# Side-chain replacements in a minibinder against a ZapA family protein

Target, a cell division ZapA family protein from Eubacteriales: MINDIIEIKLNGKTYRARLDMGAIAAAQFDVQKVKENMTVVEMFDSIKKENYKVINSLIIESIKRCHPQLTTEDILEDMKLKEKSVIMGQVAELIKASLPIDEDKKKEME

Starting design, a 90-residue minibinder: SPEVEAEEERLLEKMVAILVKIEALINRLRAIPDPNSPEARAIRAQIRALRKEFQKYRDQVLELKRRNGIPINEDLIQIDIMAKYLAQFQ

Predicted structure:
Amino acid sequence: MINDIIEIKLNGKTYRARLDMGAIAAAQFDVQKVKENMTVVEMFDSIKKENYKVINSLIIESIKRCHPQLTTEDILEDMKLKEKSVIMGQVAELIKASLPIDEDKKKEME
Amino acid sequence: SPEVEAEEERLLEKMVAILVKIEALINRLRAIPDPNSPEARAIRAQIRALRKEFQKYRDQVLELKRRNGIPINEDLIQIDIMAKYLAQFQ
């Protein structure tokens, strides 16, 4: 994937985030602490069932790809319950940017 | 309705197959030394055509849902595409 960084706004703060295989692997590791043997495909399938452990892990690990100094706790402070529908849309935007169909990021394949 | 669900699945599979083709073309493009060569330009044109075809199937999924009174959640469609796409590389 070539340029898959997007901006995510959480609780009024703007973060840069990137959903790459590193973020996916780190999120999988975190999720497996509470659900043994969960595969990456199962993780993404569970998002539509509002599995917030998966949703939050994907967002947090995507942000850490761009902000390696931030901790999980730092980012969780900005993940407010009142914004849960926005958080779901942000996972969708991370996915859209990571797929090879984003013309804004793919039109001049360098 | 089983018929609508089967048609949606077929369309999503078409979209995922297109993503796989685009990724392969991107990898070929990276291997070309001259990005302005006729070969590189032809590959970029193929990628553009495939992206339009992807959008065509996406529009068909949306129209299928609209015709059948199914609520549209574009975020969930995108998530389902990602799950199916990642399954291709297992």

The site has a helical part and a loop. Binder helix 3 lies against target F44, I47, A92 and I95, a hydrophobic surface bordered by D45, K48 and K96. Binder helices 1 and 2 meet the target loop at L99, P100 and I101. All structures and binding outcomes here are computer predictions, not measurements. Each step modifies the running best, initially the starting design.

## I22F and D75Y

Binder I22, in helix 1, rests on target P100, and binder D75, in helix 3, on target A92. The pair comes out far behind in the prediction. No reliable bound arrangement emerges. The aromatic rings may be too bulky, but neither can be blamed individually.

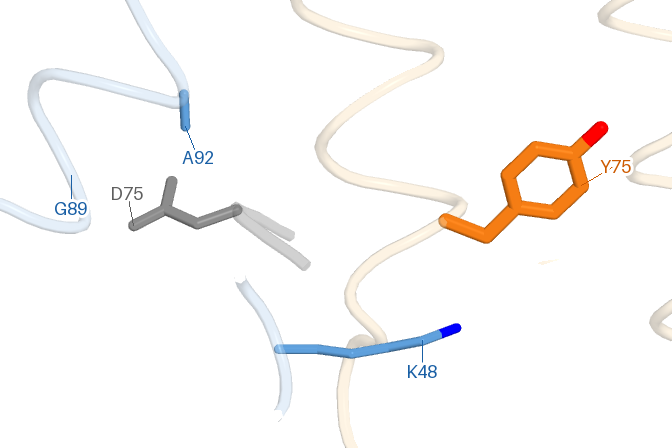
D75Y laid onto the earlier pose, with the old side chain gray, the new one orange and target K48, G89 and A92 blue. The close-ups each come from a single predicted structure, whose polar contacts are dashed; a bond that most other predictions lack is treated as absent in the text.

## Q78L and I79V

In helix 3, Q78 contacts target I95 and K96, while I79 contacts target I47 and I95. These replacements are expected to help greatly, and both enter the running best. L78 now meets target A92, and V79 keeps the partners of the isoleucine. Leucine plausibly suits this nonpolar surface better than an amide, and valine may fit more easily.

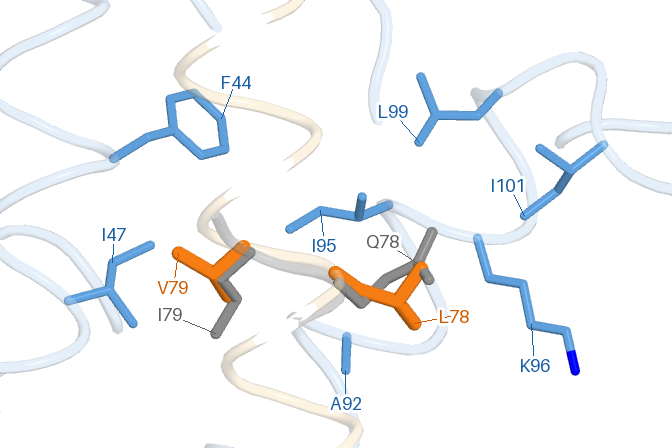
Q78L and I79V with target I47, A92, I95 and K96.

## R44I, V79M and A83I

Binder R44 has no stable partner, V79 sits against target I47 and I95, and A83 grazes target V41, F44 and D45. The variant falls behind in the prediction. M79 also reaches target K48, I83 presses on target F44 and D45, and binder R51 trades packing against target D102 for a salt bridge to E103. The added bulk may crowd helix 3.

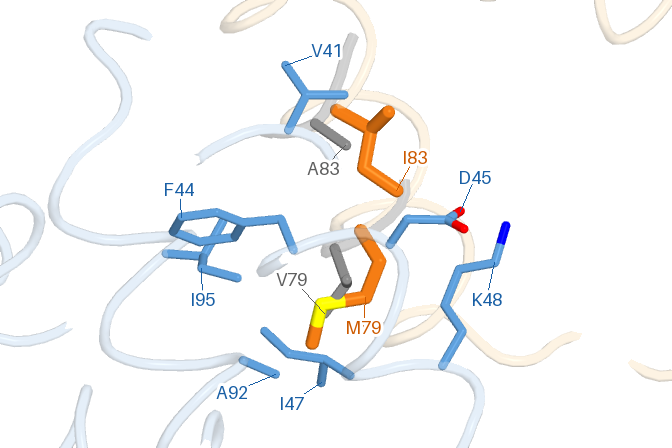
V79M and A83I with target F44, D45, I47, K48 and I95.

## F54Y and D75P

Binder F54, in helix 2, touches target I101, and D75 touches target A92. Together the replacements are expected to hurt badly. The binder's placement becomes uncertain. Proline lacks the backbone hydrogen used in helical bonding and may distort helix 3, although its effect is not isolated.

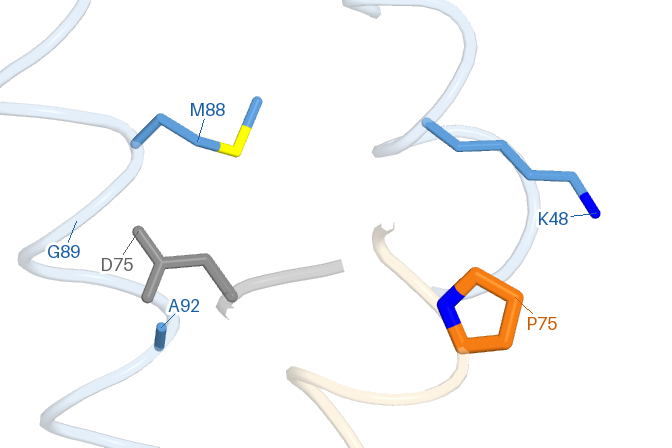
D75P laid onto the earlier pose, near target M88, G89 and A92.

## R44Y and D75Y

Binder R44 makes no lasting contact, whereas D75 lies on target A92. The prediction puts this variant far behind, without a dependable complex. Both variants containing D75Y fare alike, which suggests that the ring fits poorly here.

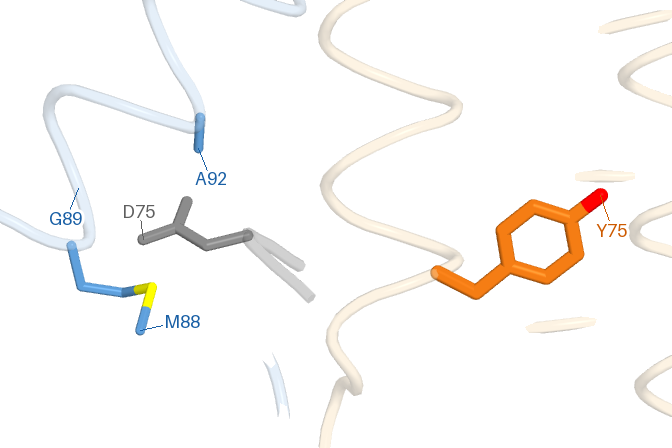
D75Y superposed on the earlier pose, with target M88, G89 and A92.

## P35K and F54Y

P35, in a binder loop, has no regular partner, and F54 rests on target I101. This pair comes out ahead in the prediction and is carried forward. K35 reaches target M109, and Y54 stays on I101. Binder R51 gains a hydrogen bond to the backbone of target I101 and a salt bridge with E108, so broader engagement of the target loop may explain the gain. The result also points to proline as the problem in the earlier F54Y variant.

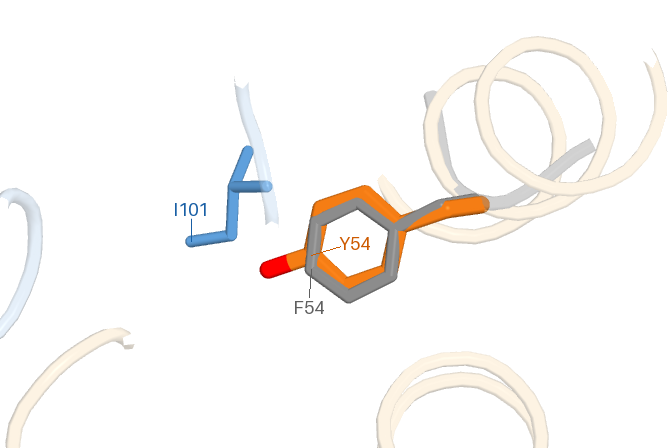
F54Y beside target I101.

## L19F and L78M

In the running best, binder L19 contacts target P100 and I101, and L78 contacts target A92 and K96. The step is expected to hurt considerably. F19 adds target L99, M78 lies against target I95, K96 and I101, and binder L86 picks up target I24. Extra contacts need not mean a better fit, and these side chains may disturb the seating of the helices.

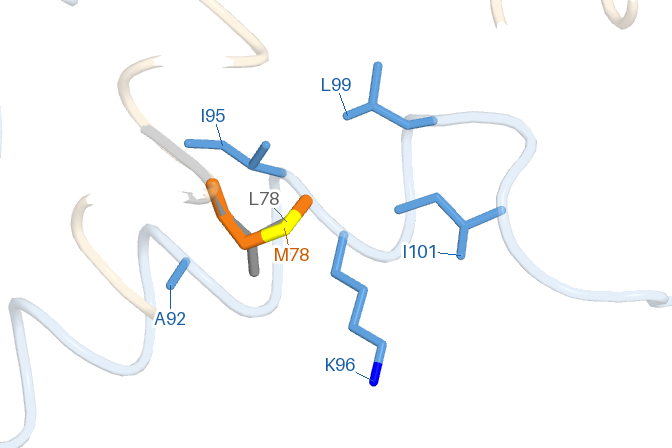
L78M with target A92, I95, K96 and I101.

## E23K and V79L

Binder E23, in helix 1, only brushes target M1, I2 and P100, while V79 meets target I47 and I95. The combination lands far behind in the prediction. K23 remains peripheral, L79 extends to target K48, and binder R51 loses its hydrogen bonds to the backbone of target I101 and D102. As with methionine, a longer side chain at 79 may shift the binder, though the charge reversal could contribute.

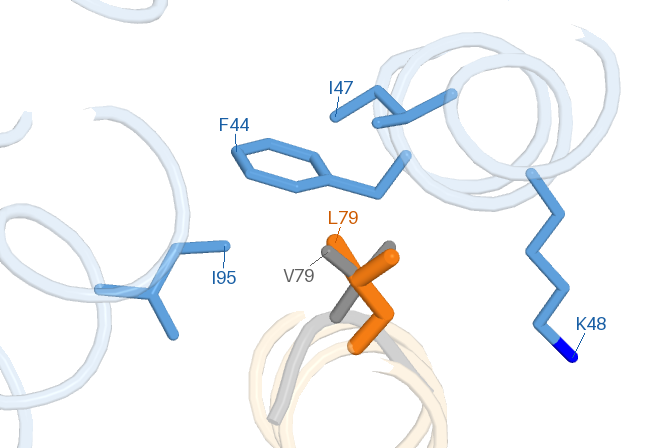
V79L with target F44, I47, K48 and I95.

## E23L and I81L

Both binder positions are marginal, with E23 near target M1, I2 and P100 and I81 near target L99. The two leucines are expected to hurt. L23 only skims target P100, as L81 does L99, and binder R51 loses its hydrogen bond to the P100 backbone. That loss may matter, as the leucines' own contacts explain little.

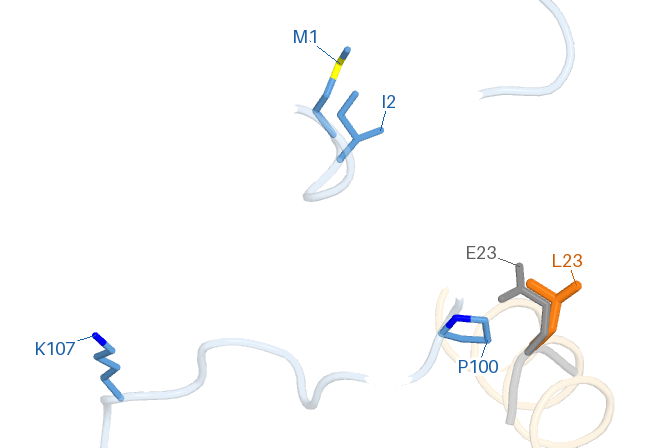
E23L near target M1, I2, P100 and K107.

## R30E, Q55H and L86Q

Binder R30 grazes target K107, Q55 has no consistent contact, and L86 leans on target F44. The variant comes out about level in the prediction and is not kept. E30 has no partner, H55 hydrogen-bonds to target D102, and Q86 spans target V40 and F44. Binder A83 also settles on F44, but R51 loses its salt bridge with target E108. Gains and losses may cancel.

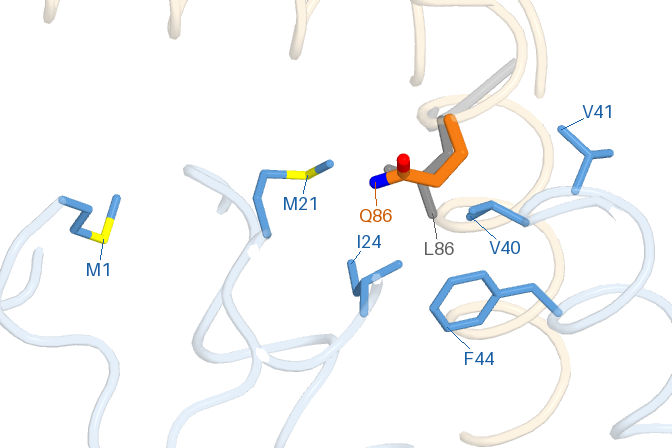
L86Q with target V40, V41 and F44.

## D75L, Y85M and L86F

Along binder helix 3, D75, Y85 and L86 touch target A92, L99 and F44, respectively. Replacing all three is expected to hurt severely. With no trustworthy complex to inspect, the cause is unclear, but extra hydrophobicity alone does not appear to satisfy this surface.

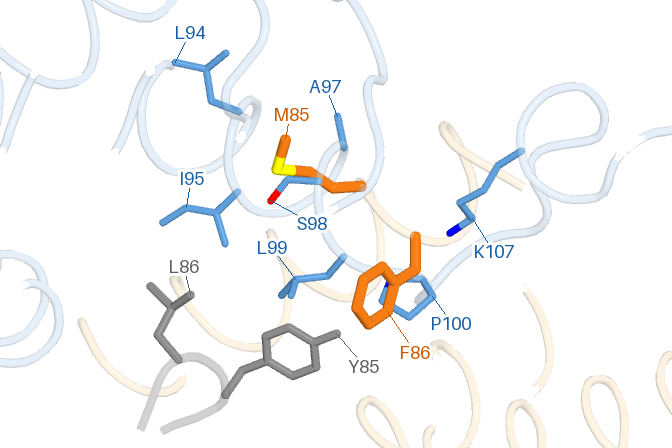
Y85M and L86F laid onto the earlier pose, near target I95, S98, L99 and P100.

## E23Q, A83T and L86Q

Binder E23 lightly touches target M1, I2 and P100, A83 skims target V41, F44 and D45, and L86 contacts target F44. The prediction places this variant ahead, and it becomes the running best. T83 sits against target D45 and hydrogen-bonds to its backbone, while Q86 covers target V40 and F44. Q23 stays marginal, and binder V79 loses target I95. Threonine's small size and hydroxyl offer a plausible explanation, though no step tests it alone.

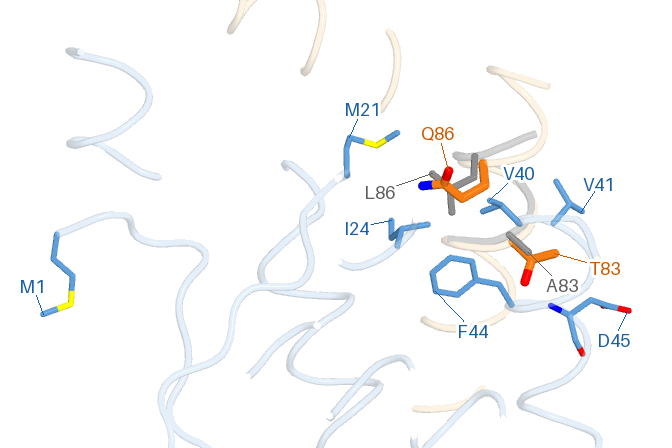
L86Q and A83T with target V40, V41, F44 and D45.

## L19F and Q23E

Binder L19 lies across target L99, P100 and I101, and Q23 just reaches P100. These replacements come out behind in the prediction. F19 keeps the same partners, E23 packs against target P100, and binder R30 gains target I2. The contacts do not explain the decline, but a second setback involving L19F suggests that leucine fits better.

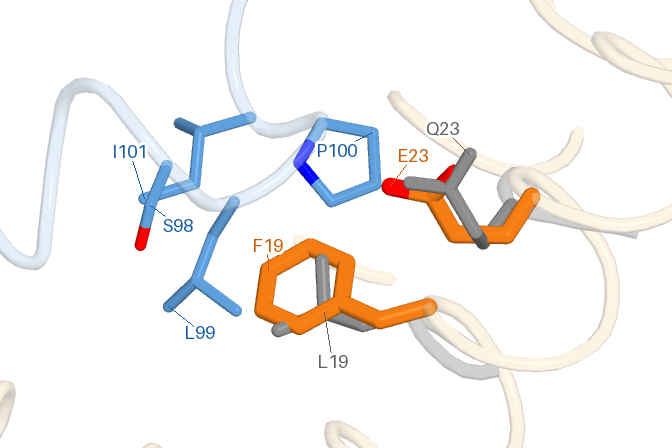
L19F and Q23E with target L99, P100 and I101.

## K35D and M82A

Binder K35 now touches target E110, and M82 bridges target F44, I95 and L99. The change is expected to hurt. D35 has no stable contact, and A82 retains only F44. The R51 salt bridge to target E108 and the T83 hydrogen bond to target D45 also disappear. Alanine probably leaves a hydrophobic gap, and aspartate may be repelled by the target's acidic end.

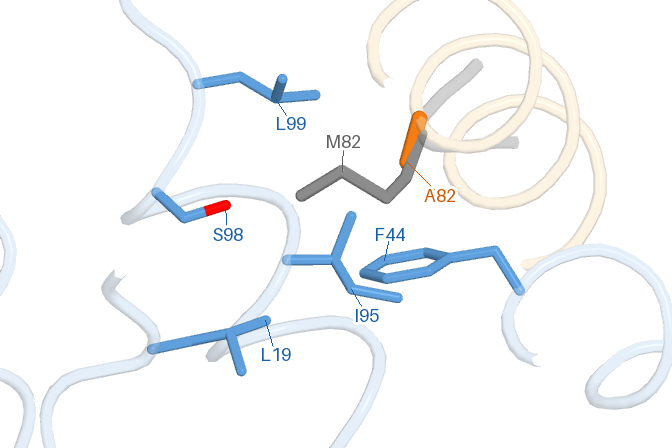
M82A with target F44, I95 and L99.

## R44K, R51Y and Y85F

Binder R44 lacks a steady partner, and Y85 rests on target L99. R51 hydrogen-bonds to the backbone of target P100, I101 and D102, lies along D102 and E103, and pairs with E108. In the prediction, the variant comes out behind. K44 touches target M109 and bonds to its backbone, and F85 keeps target L99. Y51 contacts target I101 and hydrogen-bonds to E103, but its single hydroxyl probably cannot replace arginine's charge and multiple donors.

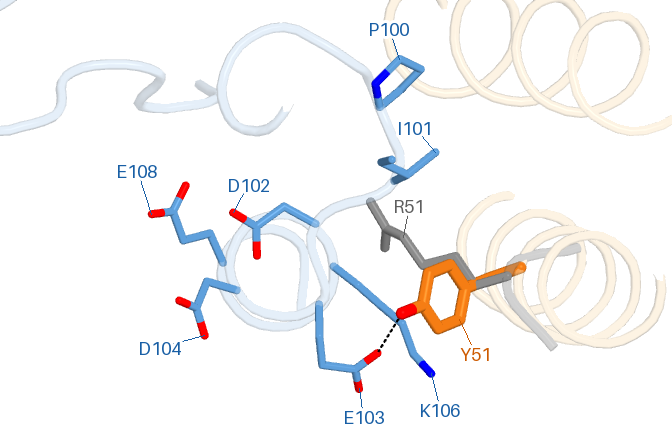
R51Y with target P100, I101, D102, E103 and E108.

## Y54E, I81K and Y85M

Binder Y54 sits on target I101, while I81 grazes target L99 and Y85 packs against it. This step is expected to hurt greatly, and it yields no well-defined complex. Removing two rings and adding charges beside nonpolar loop residues is a likely cause. Y85M also appears in an earlier variant that cannot be placed, but never alone.

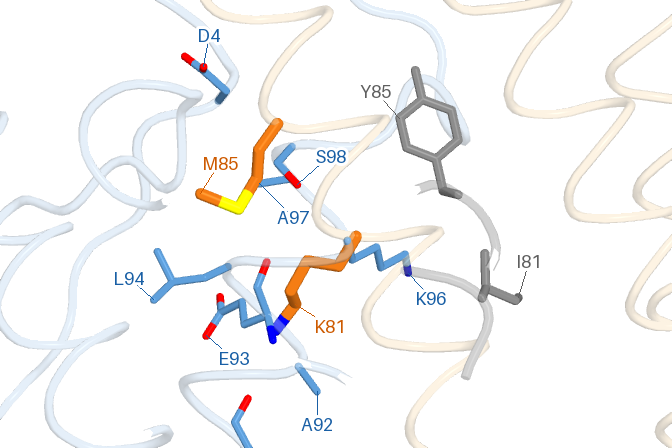
Y85M and I81K laid onto the earlier pose, near target A92, E93, K96 and A97.

## D75L and Q86M

Binder D75 contacts target A92, and Q86 contacts target V40 and F44. The pair falls behind in the prediction. L75 reaches target I47, M88, V91 and A92, and M86 adds target M21, so leucine at 75 is compatible with a modelled complex. However, binder R51 loses its salt bridge to target E108, and T83 its hydrogen bond to target D45. The wider packing may come at the expense of these polar links.

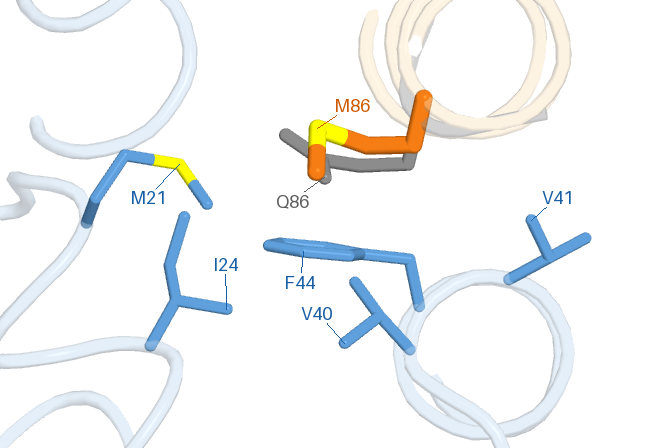
Q86M with target M21, V40 and F44.

## L76N and V79T

Binder L76 lies along target K48, and V79 against target I47. The polar replacements are expected to hurt. N76 hardly reaches K48, while T79 touches target I47 and I95. Binder K35 loses target E110, and R51 its hydrogen bond to target D102. Threonine has roughly valine's shape, but burying its hydroxyl between isoleucines is probably costly, as is losing the leucine's packing.

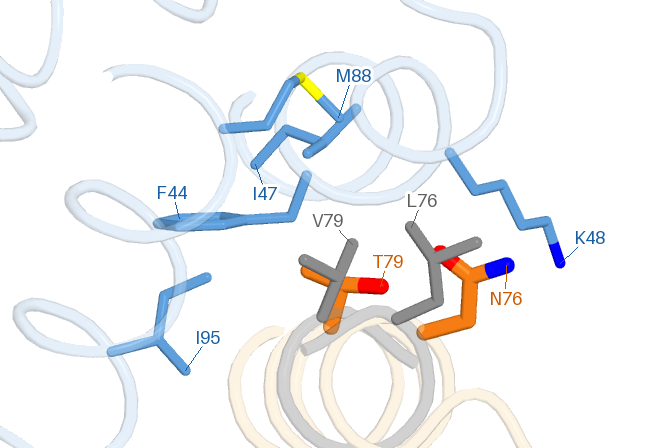
V79T and L76N with target I47, K48 and I95.

## The design with E23Q, P35K, F54Y, Q78L, I79V, A83T and L86Q

The best design overall comes out far ahead of the start in the prediction, and its interface is modelled with confidence.

Final sequence: SPEVEAEEERLLEKMVAILVKIQALINRLRAIPDKNSPEARAIRAQIRALRKEYQKYRDQVLELKRRNGIPINEDLILVDIMTKYQAQFQ

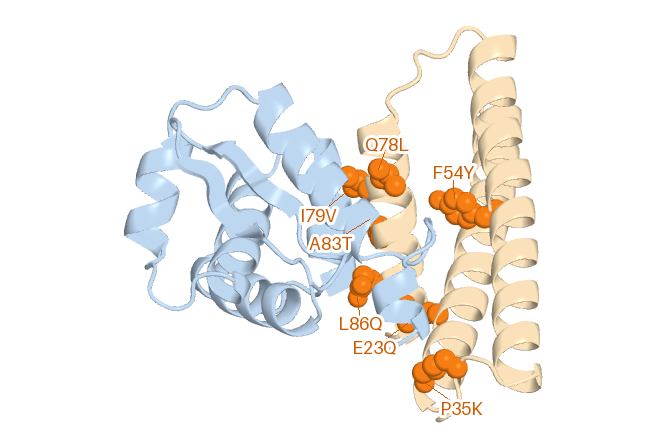
The final complex, with the target pale blue, the binder pale orange and side chains that differ from the start as orange spheres.

## What the predictions favor

Against the target helices, the predictions favor nonpolar binder side chains of the right size: leucine at 76 and 78, valine at 79, and methionine at 82, where it spans target F44, I95 and L99. Polar binder residues border this patch, with D75 on target A92, D80 paired with target K48, T83 bonded to the backbone of target D45, and Q86 over target V40 and F44.

Along the target loop, they favor binder L19, I22, Y54 and Y85 around target L99 to I101. Arginine at binder position 51 bonds to the loop backbone and pairs with target E108, and lysine at 35 reaches the acidic end. Because every step combines replacements, these individual preferences are inferences.

The predictions disfavor variants with aromatic residues at binder positions 19 or 75, proline at 75, longer or polar side chains at 79, alanine at 82, or no ring at 54 or 85. They also argue against gaining hydrophobic contact at the cost of the polar links made by R51 and T83.